The binder covers a surface of a DUF4336 domain-containing protein made up of loops, short stretches of strand and the sides of helices, with a mixture of hydrophobic and charged residues.

Target: MEESAPGPKTRLCAFGPEIWTADGPSVSFFSFPYPTRMALIRLGDGGLFVWSPVALTAELRAEVEALGPPKFLVSPNKLHHLFLGEWKAAFPEAKLLASPGLRRRRKDLVFDADLDDAPDPGWAEDIDQVLFKGSVIMSEAVFFHHASRTAIFADLIENLPRDSVKGWRAVVARLDGVVEPNPGAPREWRLSFLDRKAARAALSRILAWKIERVLIAHGAPREHDAKAFVRRAFAWLS

Starting binder: MTRAQRIRARIMEILKPALMGLIEAARELRRAHNRGDVSDEDARRLREAIDDGVDAVFDTRDIVILADFNDNQ

Here is the predicted structure of the unmutated complex.
């Protein structure tokens, strides 16, 4: 058995004004090491919006608590749920938000609200969102953090480093459209967007944001030419 | 690749056509519903069944990702 090499201990890293990231351990997907990443936003009231949480180590917990109380635990799509339980156990006062379809998959968790097209009043002043619809297999909530001008994607944009995959697997990953310099959603998910009109409407709303940064769960984020990067990632939808 | 890595890769490879089959079922249901061949209620029920299948594929994927496969067997 080859475990992924232990990554560095998970630590909060500043990404922009009032927004941090933490890289989690890589997970294996098609024998690729797939990096995981969460985002953490400090809201105007001092509470924390925790997006796609990674494994909660003691070190990460201490850093999170030093910034403020977690107020929202957010799963952006029904695939990003593995660590929600341990975060809710550690921070029981935080509201747990369900992306579409997640309640059915995690009946063991009690969700306080559902994500939809409108932000919760508790973060609406700091964060905008679009529910990216049109797929027959899942939807993703896409977020925009105003203070840092950051658009946040989970799986709709994946951007694996070119050298992270070798051999025939590199060919497969490039054909999936998820490897630098051609980011995007995985192929099967792209093919599942049967309602392309709804998907294009969601994309139009996202492109209306003044995007200066793109943060993603899997692979390299983008901190320059960010709107062009988003357009390129969704070229399959044109 | 270790044996565990090969087993994970093989299961994930097999899951792709399973997911694609469910997507194609959803496509056929959409077409039939648009033609009026399937009632609104039956389309909703069939779509929920397809969604259950998609979720089963994703649950299997999660187990494959998280499991600590035994190389001794």
């Amino acid at each position: 058995m080859e475990e992924s090499a232990p990554g560095p201990k998970t630590r909060l890293c500043a990404f922009g004004p009032e927004i941090w990231t933490a890289d989690g351990p890589s997970v294996s997907f098609f024998s690729f090491p797939y990096p995981t990443r969460m985002a953490l936003i400090r809201l105007g009231d001092g509470g924390l919006f925790v997006w796609s949480p990674v494994a909660l180590t003691a070190e990460l917990r201490a850093e999170v608590e030093a910034l403020g109380p977690p107020k929202f635990l957010v799963s952006p799509n029904k695939l990003h749920h593995l660590f929600l339980g341990e975060w809710k156990a550690a921070f029981p006062e935080a509201k747990l938000l369900a992306s579409p379809g997640l309640r059915r998959r995690r009946k063991d968790l009690v969700f306080d609200a559902d994500l939809d097209d409108a932000p919760d009043p508790g973060w609406a002043e700091d964060i905008d969102q679009v529910l990216f619809k049109g797929s027959v297999i899942m939807s993703e909530a896409v977020f925009f953090h105003h203070a840092s001008r950051t658009a946040i994607f989970a799986d709709l944009i994946e951007n694996l480093p070119r050298d992270s995959v070798k051999g025939w697997r590199a060919v497969v990953a490039r054909l999936d459209g998820v490897v630098e310099p051609n980011p995007g959603a995985p192929r099967e998910w792209r093919l599942s967007f049967l309602d392309r009109k709804a998907a294009r409407a969601a994309l139009s709303r996202i492109l209306a944001w003044k995007i200066e940064r793109v943060l993603i769960a899997h692979g390299a984020p983008r901190e320059h030419d960010a709107k062009a990067f988003v357009r390129r990632a969704f070229a399959w939808l044109s | 690749m270790t044996r565990a890595q090969r087993i994970r890769a093989r299961i994930m490879e097999i899951l792709k056509p399973a997911l694609m089959g469910l997507i194609e079922a959803a496509r056929e249901l959409r077409r039939a519903h648009n033609r009026g061949d399937v009632s609104d209620e039956d389309a909703r029920r069939l779509r929920e069944a397809i969604d259950d299948g998609v979720d089963a594929v994703f649950d299997t994927r999660d187990i494959v990702i998280l499991a600590d496969f035994n190389d001794n067997q």

The binder is a 73-residue minibinder that meets this surface mainly through two helices. All structures and outcomes here are computed predictions, untested by experiment. Each variant alters the reference, the best binder so far, at several positions, so individual effects can only be inferred.

The first variant combines K16E, N34Q and E48R. Binder Lys16 rests on target Glu188, Glu48 grazes target Arg104, and Asn34 has no steady partner. The model expects binding to hold, and the reference stays. Positions 34 and 48 make no lasting contact, and Glu16 sits beside the like-charged Glu188, apparently at little net cost.

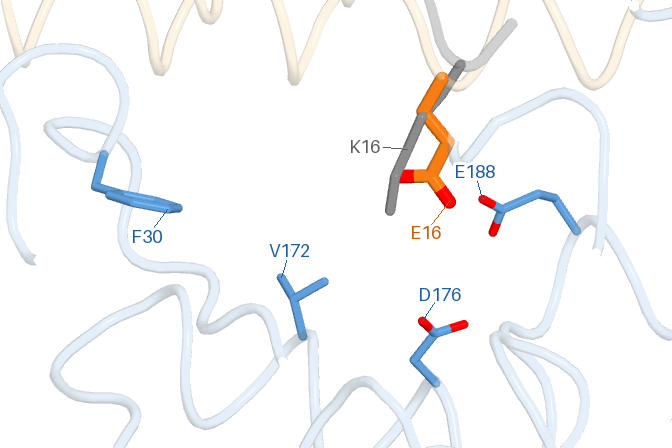
K16E near target Glu188 and Phe30, with the old side chain gray, the new one orange and target residues blue. Throughout, dashed lines are the polar contacts of just the one model drawn; some don't hold up in repeat predictions, and the text doesn't count them.

Next come M12Q and R61F. Binder Met12 lies against target Phe29, while Arg61 only brushes target Leu79. In a word, the prediction is better, and this becomes the reference. The pose shifts, Gln12 hydrogen-bonds to the backbone of target Phe30, and Phe61 packs against Phe29 and Phe30. An aromatic ring probably suits this hydrophobic patch better than arginine.

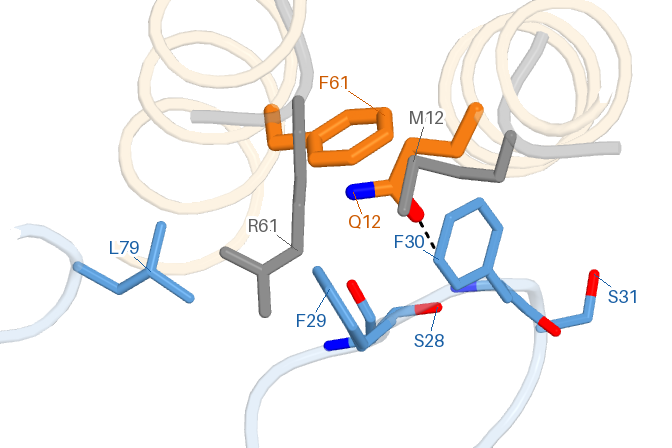
M12Q and R61F beside target Phe29, Phe30 and Leu79.

E13S, F61H and I65V alter the binder's contacts with target Ser31 (a hydrogen bond from Glu13), Phe29 and Phe30 (Phe61), and Val27 and Leu82 (Ile65). Per the model, binding moves downward. Ser13 hardly reaches Ser31, and Val65 touches target Ser28 instead. His61 keeps both aromatic partners and adds a backbone hydrogen bond, but smaller or more polar side chains may cover this surface less well.

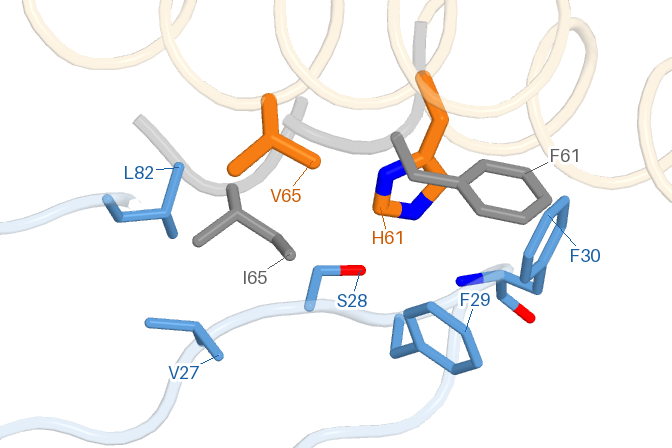
F61H and I65V among target Val27, Ser28, Phe29, Phe30 and Leu82.

In E13P, I23R and D59S, the binder's Glu13 starts out bonded to target Ser31, Ile23 nestled against Ile137, Glu188 and Ser192, and Asp59 paired with Arg105. When these changes go in, predicted affinity falls. Arg23 forms a salt bridge with Glu188 but leaves Ile137, and the Ser31 and Arg105 interactions fade. The new charge pair may not repay the lost packing, and proline may strain the helix.

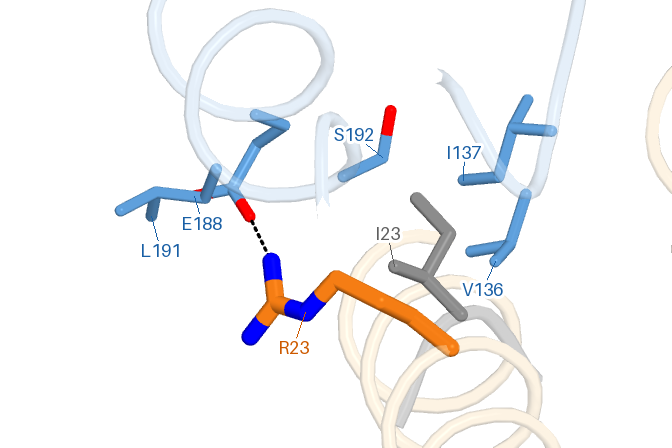
I23R near target Ile137, Glu188, Leu191 and Ser192.

Q12I, R27I and D52Q replace binder residues that hydrogen-bond to the target backbone at Phe30 and Leu191 and form a salt bridge with Arg104, respectively. The modelled complex seems more loosely bound. Ile12 packs on Phe30, Ile27 on target Ser192 and Leu194, and Gln52 has no steady partner. Isoleucine's side chain cannot donate hydrogen bonds, which may contribute.

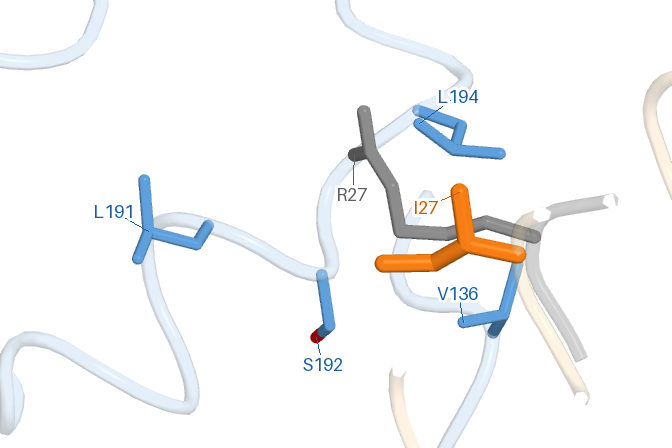
R27I beside target Leu191, Ser192 and Leu194.

F58L and I65L follow. Binder Phe58 lies across target Lys78, Leu79 and Arg105, and Ile65 contacts Val27 and Leu82. The model expects binding to fall. Leu58 no longer reaches Lys78, and Leu65 trades Leu82 for target Phe29. Both remain hydrophobic, suggesting that shape matters too.

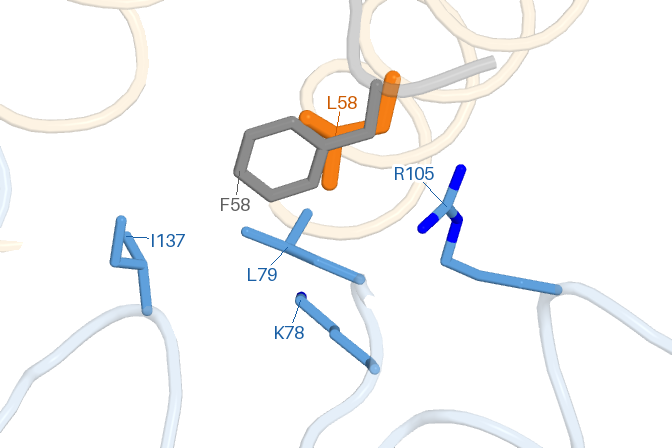
F58L among target Lys78, Leu79 and Arg105.

Another variant carries Q12W, D55Q and D68Y. Binder Gln12 bonds to the target's Phe30 backbone, Asp55 forms salt bridges with Lys78 and Arg104, and Asp68 skims Ser28. The predicted outcome is far worse. The model cannot place the binder with confidence, so no contacts explain this, though lost charge pairing and added bulk are both plausible causes.

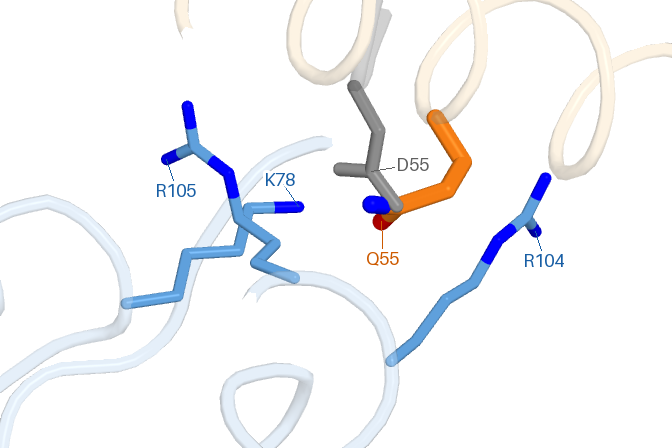
D55Q with target Lys78, Arg104 and Arg105.

With A9H, I23S and D55I, the binder residues replaced are Ala9, which grazes target Ser31, Ile23, against Ile137, and Asp55, paired with Lys78 and Arg104. Predicted binding moves sharply downward. His9 gains contacts with target Ser31 and Trp168, but Ser23 scarcely touches the target, and Ile55 lies against Lys78 and Arg105 without offsetting their charge. This basic cluster probably favors an acid here.

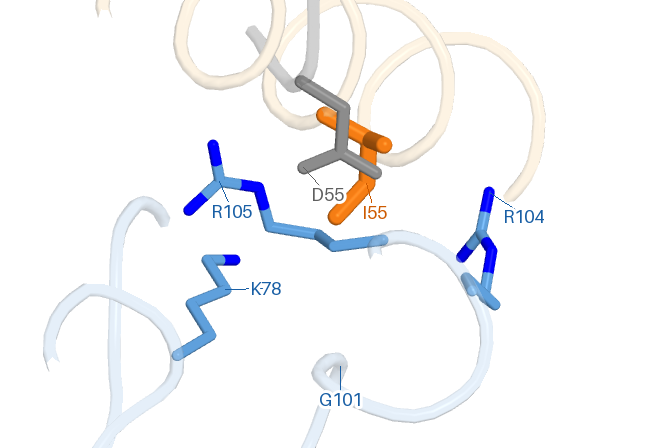
D55I facing target Lys78, Arg104 and Arg105.

E13W, R31D and F69W act on binder residues touching target Ser31, Leu194, and Pro25 and Ala55, respectively. Once they are introduced, predicted affinity rises, and all three carry forward. Trp13 packs against target Phe30, Phe32 and Trp168, Trp69 keeps the old partners, and Asp31 makes no steady contact. Filling that aromatic cluster with a large ring is the likeliest gain.

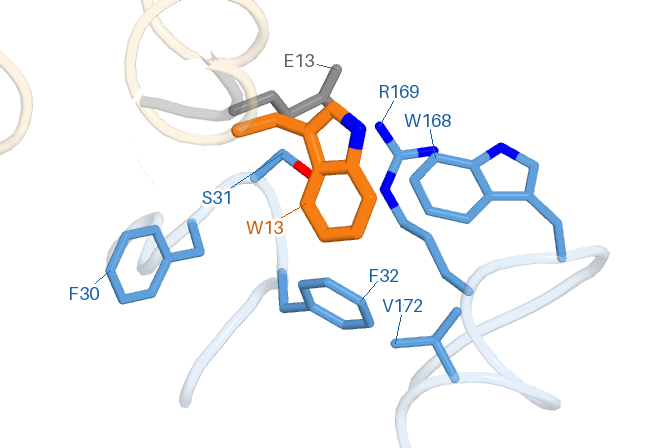
E13W among target Phe30, Ser31, Phe32 and Trp168.

W13T, I23Y and F58E change binder Trp13 in the aromatic cluster, Ile23 on target Ile137 and Ser192, and Phe58 on Lys78 and Leu79. The modelled complex seems much more loosely bound. Thr13 leaves the cluster, and Tyr23 retains only Ile137. Glu58 forms salt bridges with target Lys78 and Arg105 but loses Leu79, so the lost packing probably outweighs the added charge pairs.

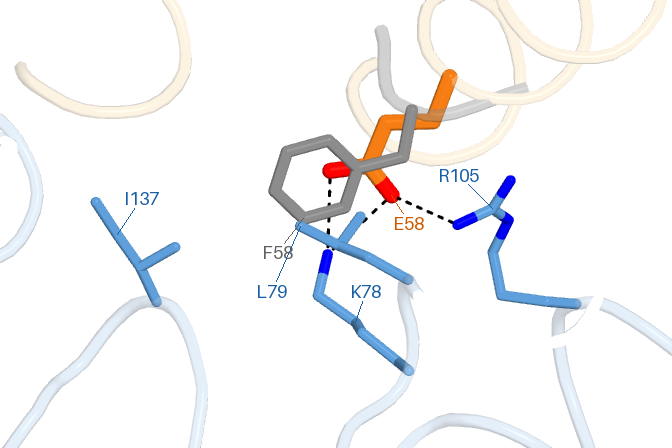
F58E beside target Lys78, Leu79 and Arg105.

F58E also appears with R30V and D62Q. Besides Phe58 on Lys78 and Leu79, this involves binder Arg30, hydrogen-bonded to the target's Leu194 backbone, and Asp62, which bonds to His81, touches Leu82 and pairs with Arg105. The model expects binding to fall. Val30 barely reaches Leu194, and Gln62 keeps the His81 bond without the salt bridge. Glu58 again swaps packing for charge pairs, which seemingly fail to compensate.

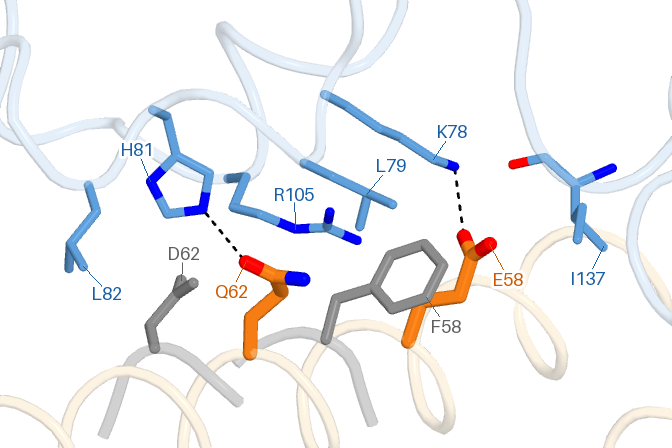
F58E and D62Q near target Lys78, Leu79, His81 and Arg105.

F61Y, D62E and I65F alter binder residues resting on target Phe29 and Phe30, on His81, Leu82 and Arg105, and on Val27 and Leu82, respectively. In a word, the forecast is worse. Tyr61 only grazes Phe30. Glu62 preserves the hydrogen bond and salt bridge, but neither it nor Phe65 packs on Leu82. The larger side chains may fit this stretch poorly.

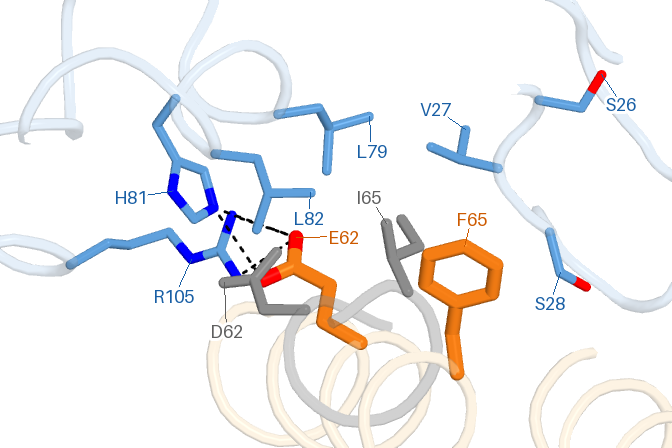
D62E and I65F near target Val27, Ser28, His81, Leu82 and Arg105.

W13E, R30D and F61R put charges in place of binder Trp13 and Phe61, both against target aromatics, and reverse that of Arg30, bonded to Leu194. Per the model, binding moves far downward. Glu13 and Asp30 barely meet the target, and Arg61 keeps only Phe29. Uncovering the aromatic surface is a likely cause.

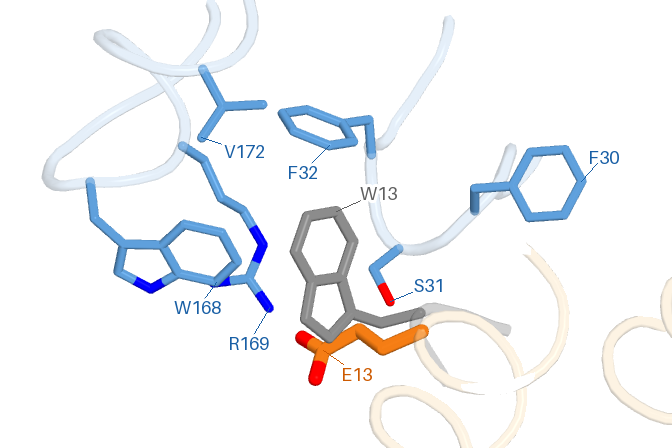
W13E beside target Phe30, Ser31, Phe32 and Trp168.

Q12M, D52N and D59R replace binder Gln12, bonded to target Phe30, and the acids paired with Arg104 and Arg105. With these in the binder, predicted affinity rises, giving a new reference. Met12 packs on both Phe29 and Phe30, while Asn52 and Arg59 only brush the target arginines. Those salt bridges thus appear dispensable, and methionine may suit the patch alongside Trp13 and Phe61.

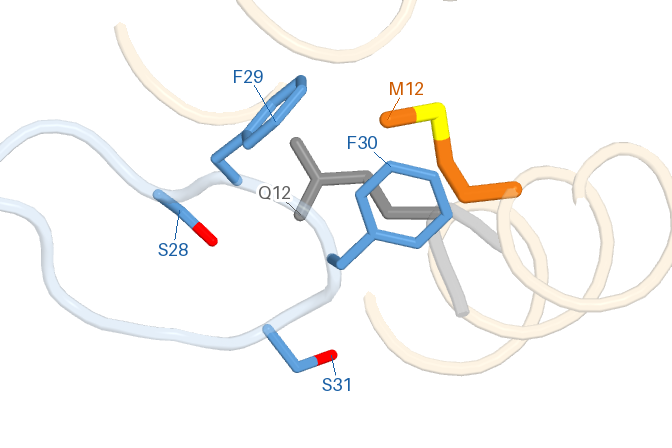
Q12M against target Phe29 and Phe30.

R47K and D62T change binder Arg47, which lies on target Val136, and Asp62, which engages His81 and Arg105. The modelled complex seems far more loosely bound, and its pose is too uncertain to assign contacts. Losing the acid beside Arg105 may contribute, although R47K cannot be excluded.

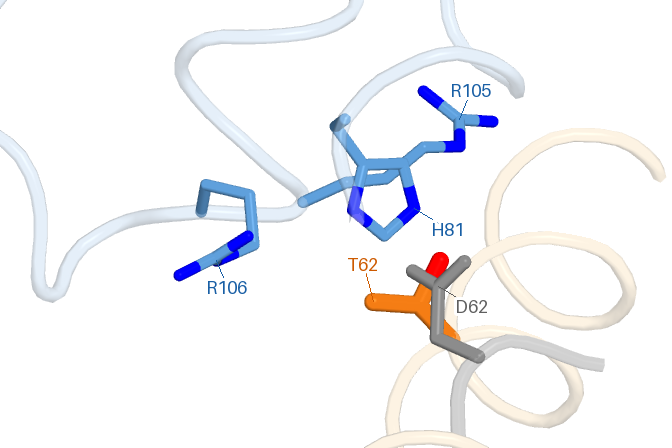
D62T near target His81 and Arg105.

The best design overall is the reference produced by Q12M, D52N and D59R. It has a confidently modelled interface and is predicted to bind far better than the start, from which it differs by E13W, R31D, D52N, D59R, R61F and F69W.

Final binder: MTRAQRIRARIMWILKPALMGLIEAARELRDAHNRGDVSDEDARRLREAIDNGVDAVFRTFDIVILADWNDNQ

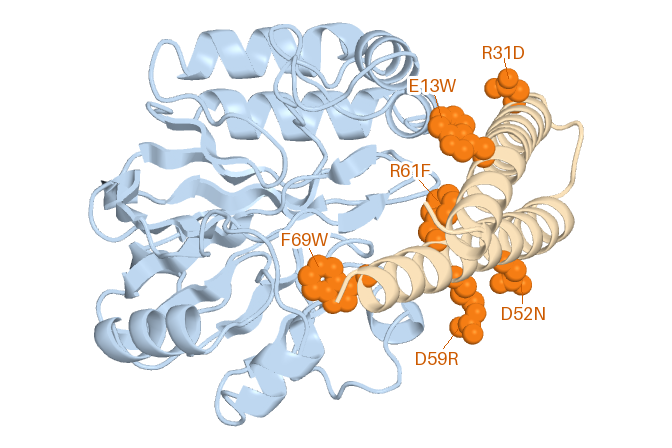
The final complex, with the target pale blue, the binder pale orange and side chains that differ from the start as orange spheres.

The predictions favor a binder that covers the target's Phe29, Phe30, Phe32 and Trp168 with tryptophan at binder position 13, phenylalanine at 61 and methionine at 12. They also favor binder Ile23 against target Ile137, Phe58 across Lys78 and Leu79, and Ile65 and Trp69 near the target's Pro25 to Phe29 segment. Among polar contacts, they favor aspartates at binder positions 55 and 62 facing target Arg104, Arg105 and His81, and arginines at 27 and 30 reaching the target backbone. The acids at 52 and 59 appear optional. Although no change was tested alone, the predictions argue against shrinking or charging the hydrophobic anchors, even to gain a salt bridge, against removing Asp55 or Asp62, and against assuming that similar side chains are interchangeable at 58, 61, 62 and 65.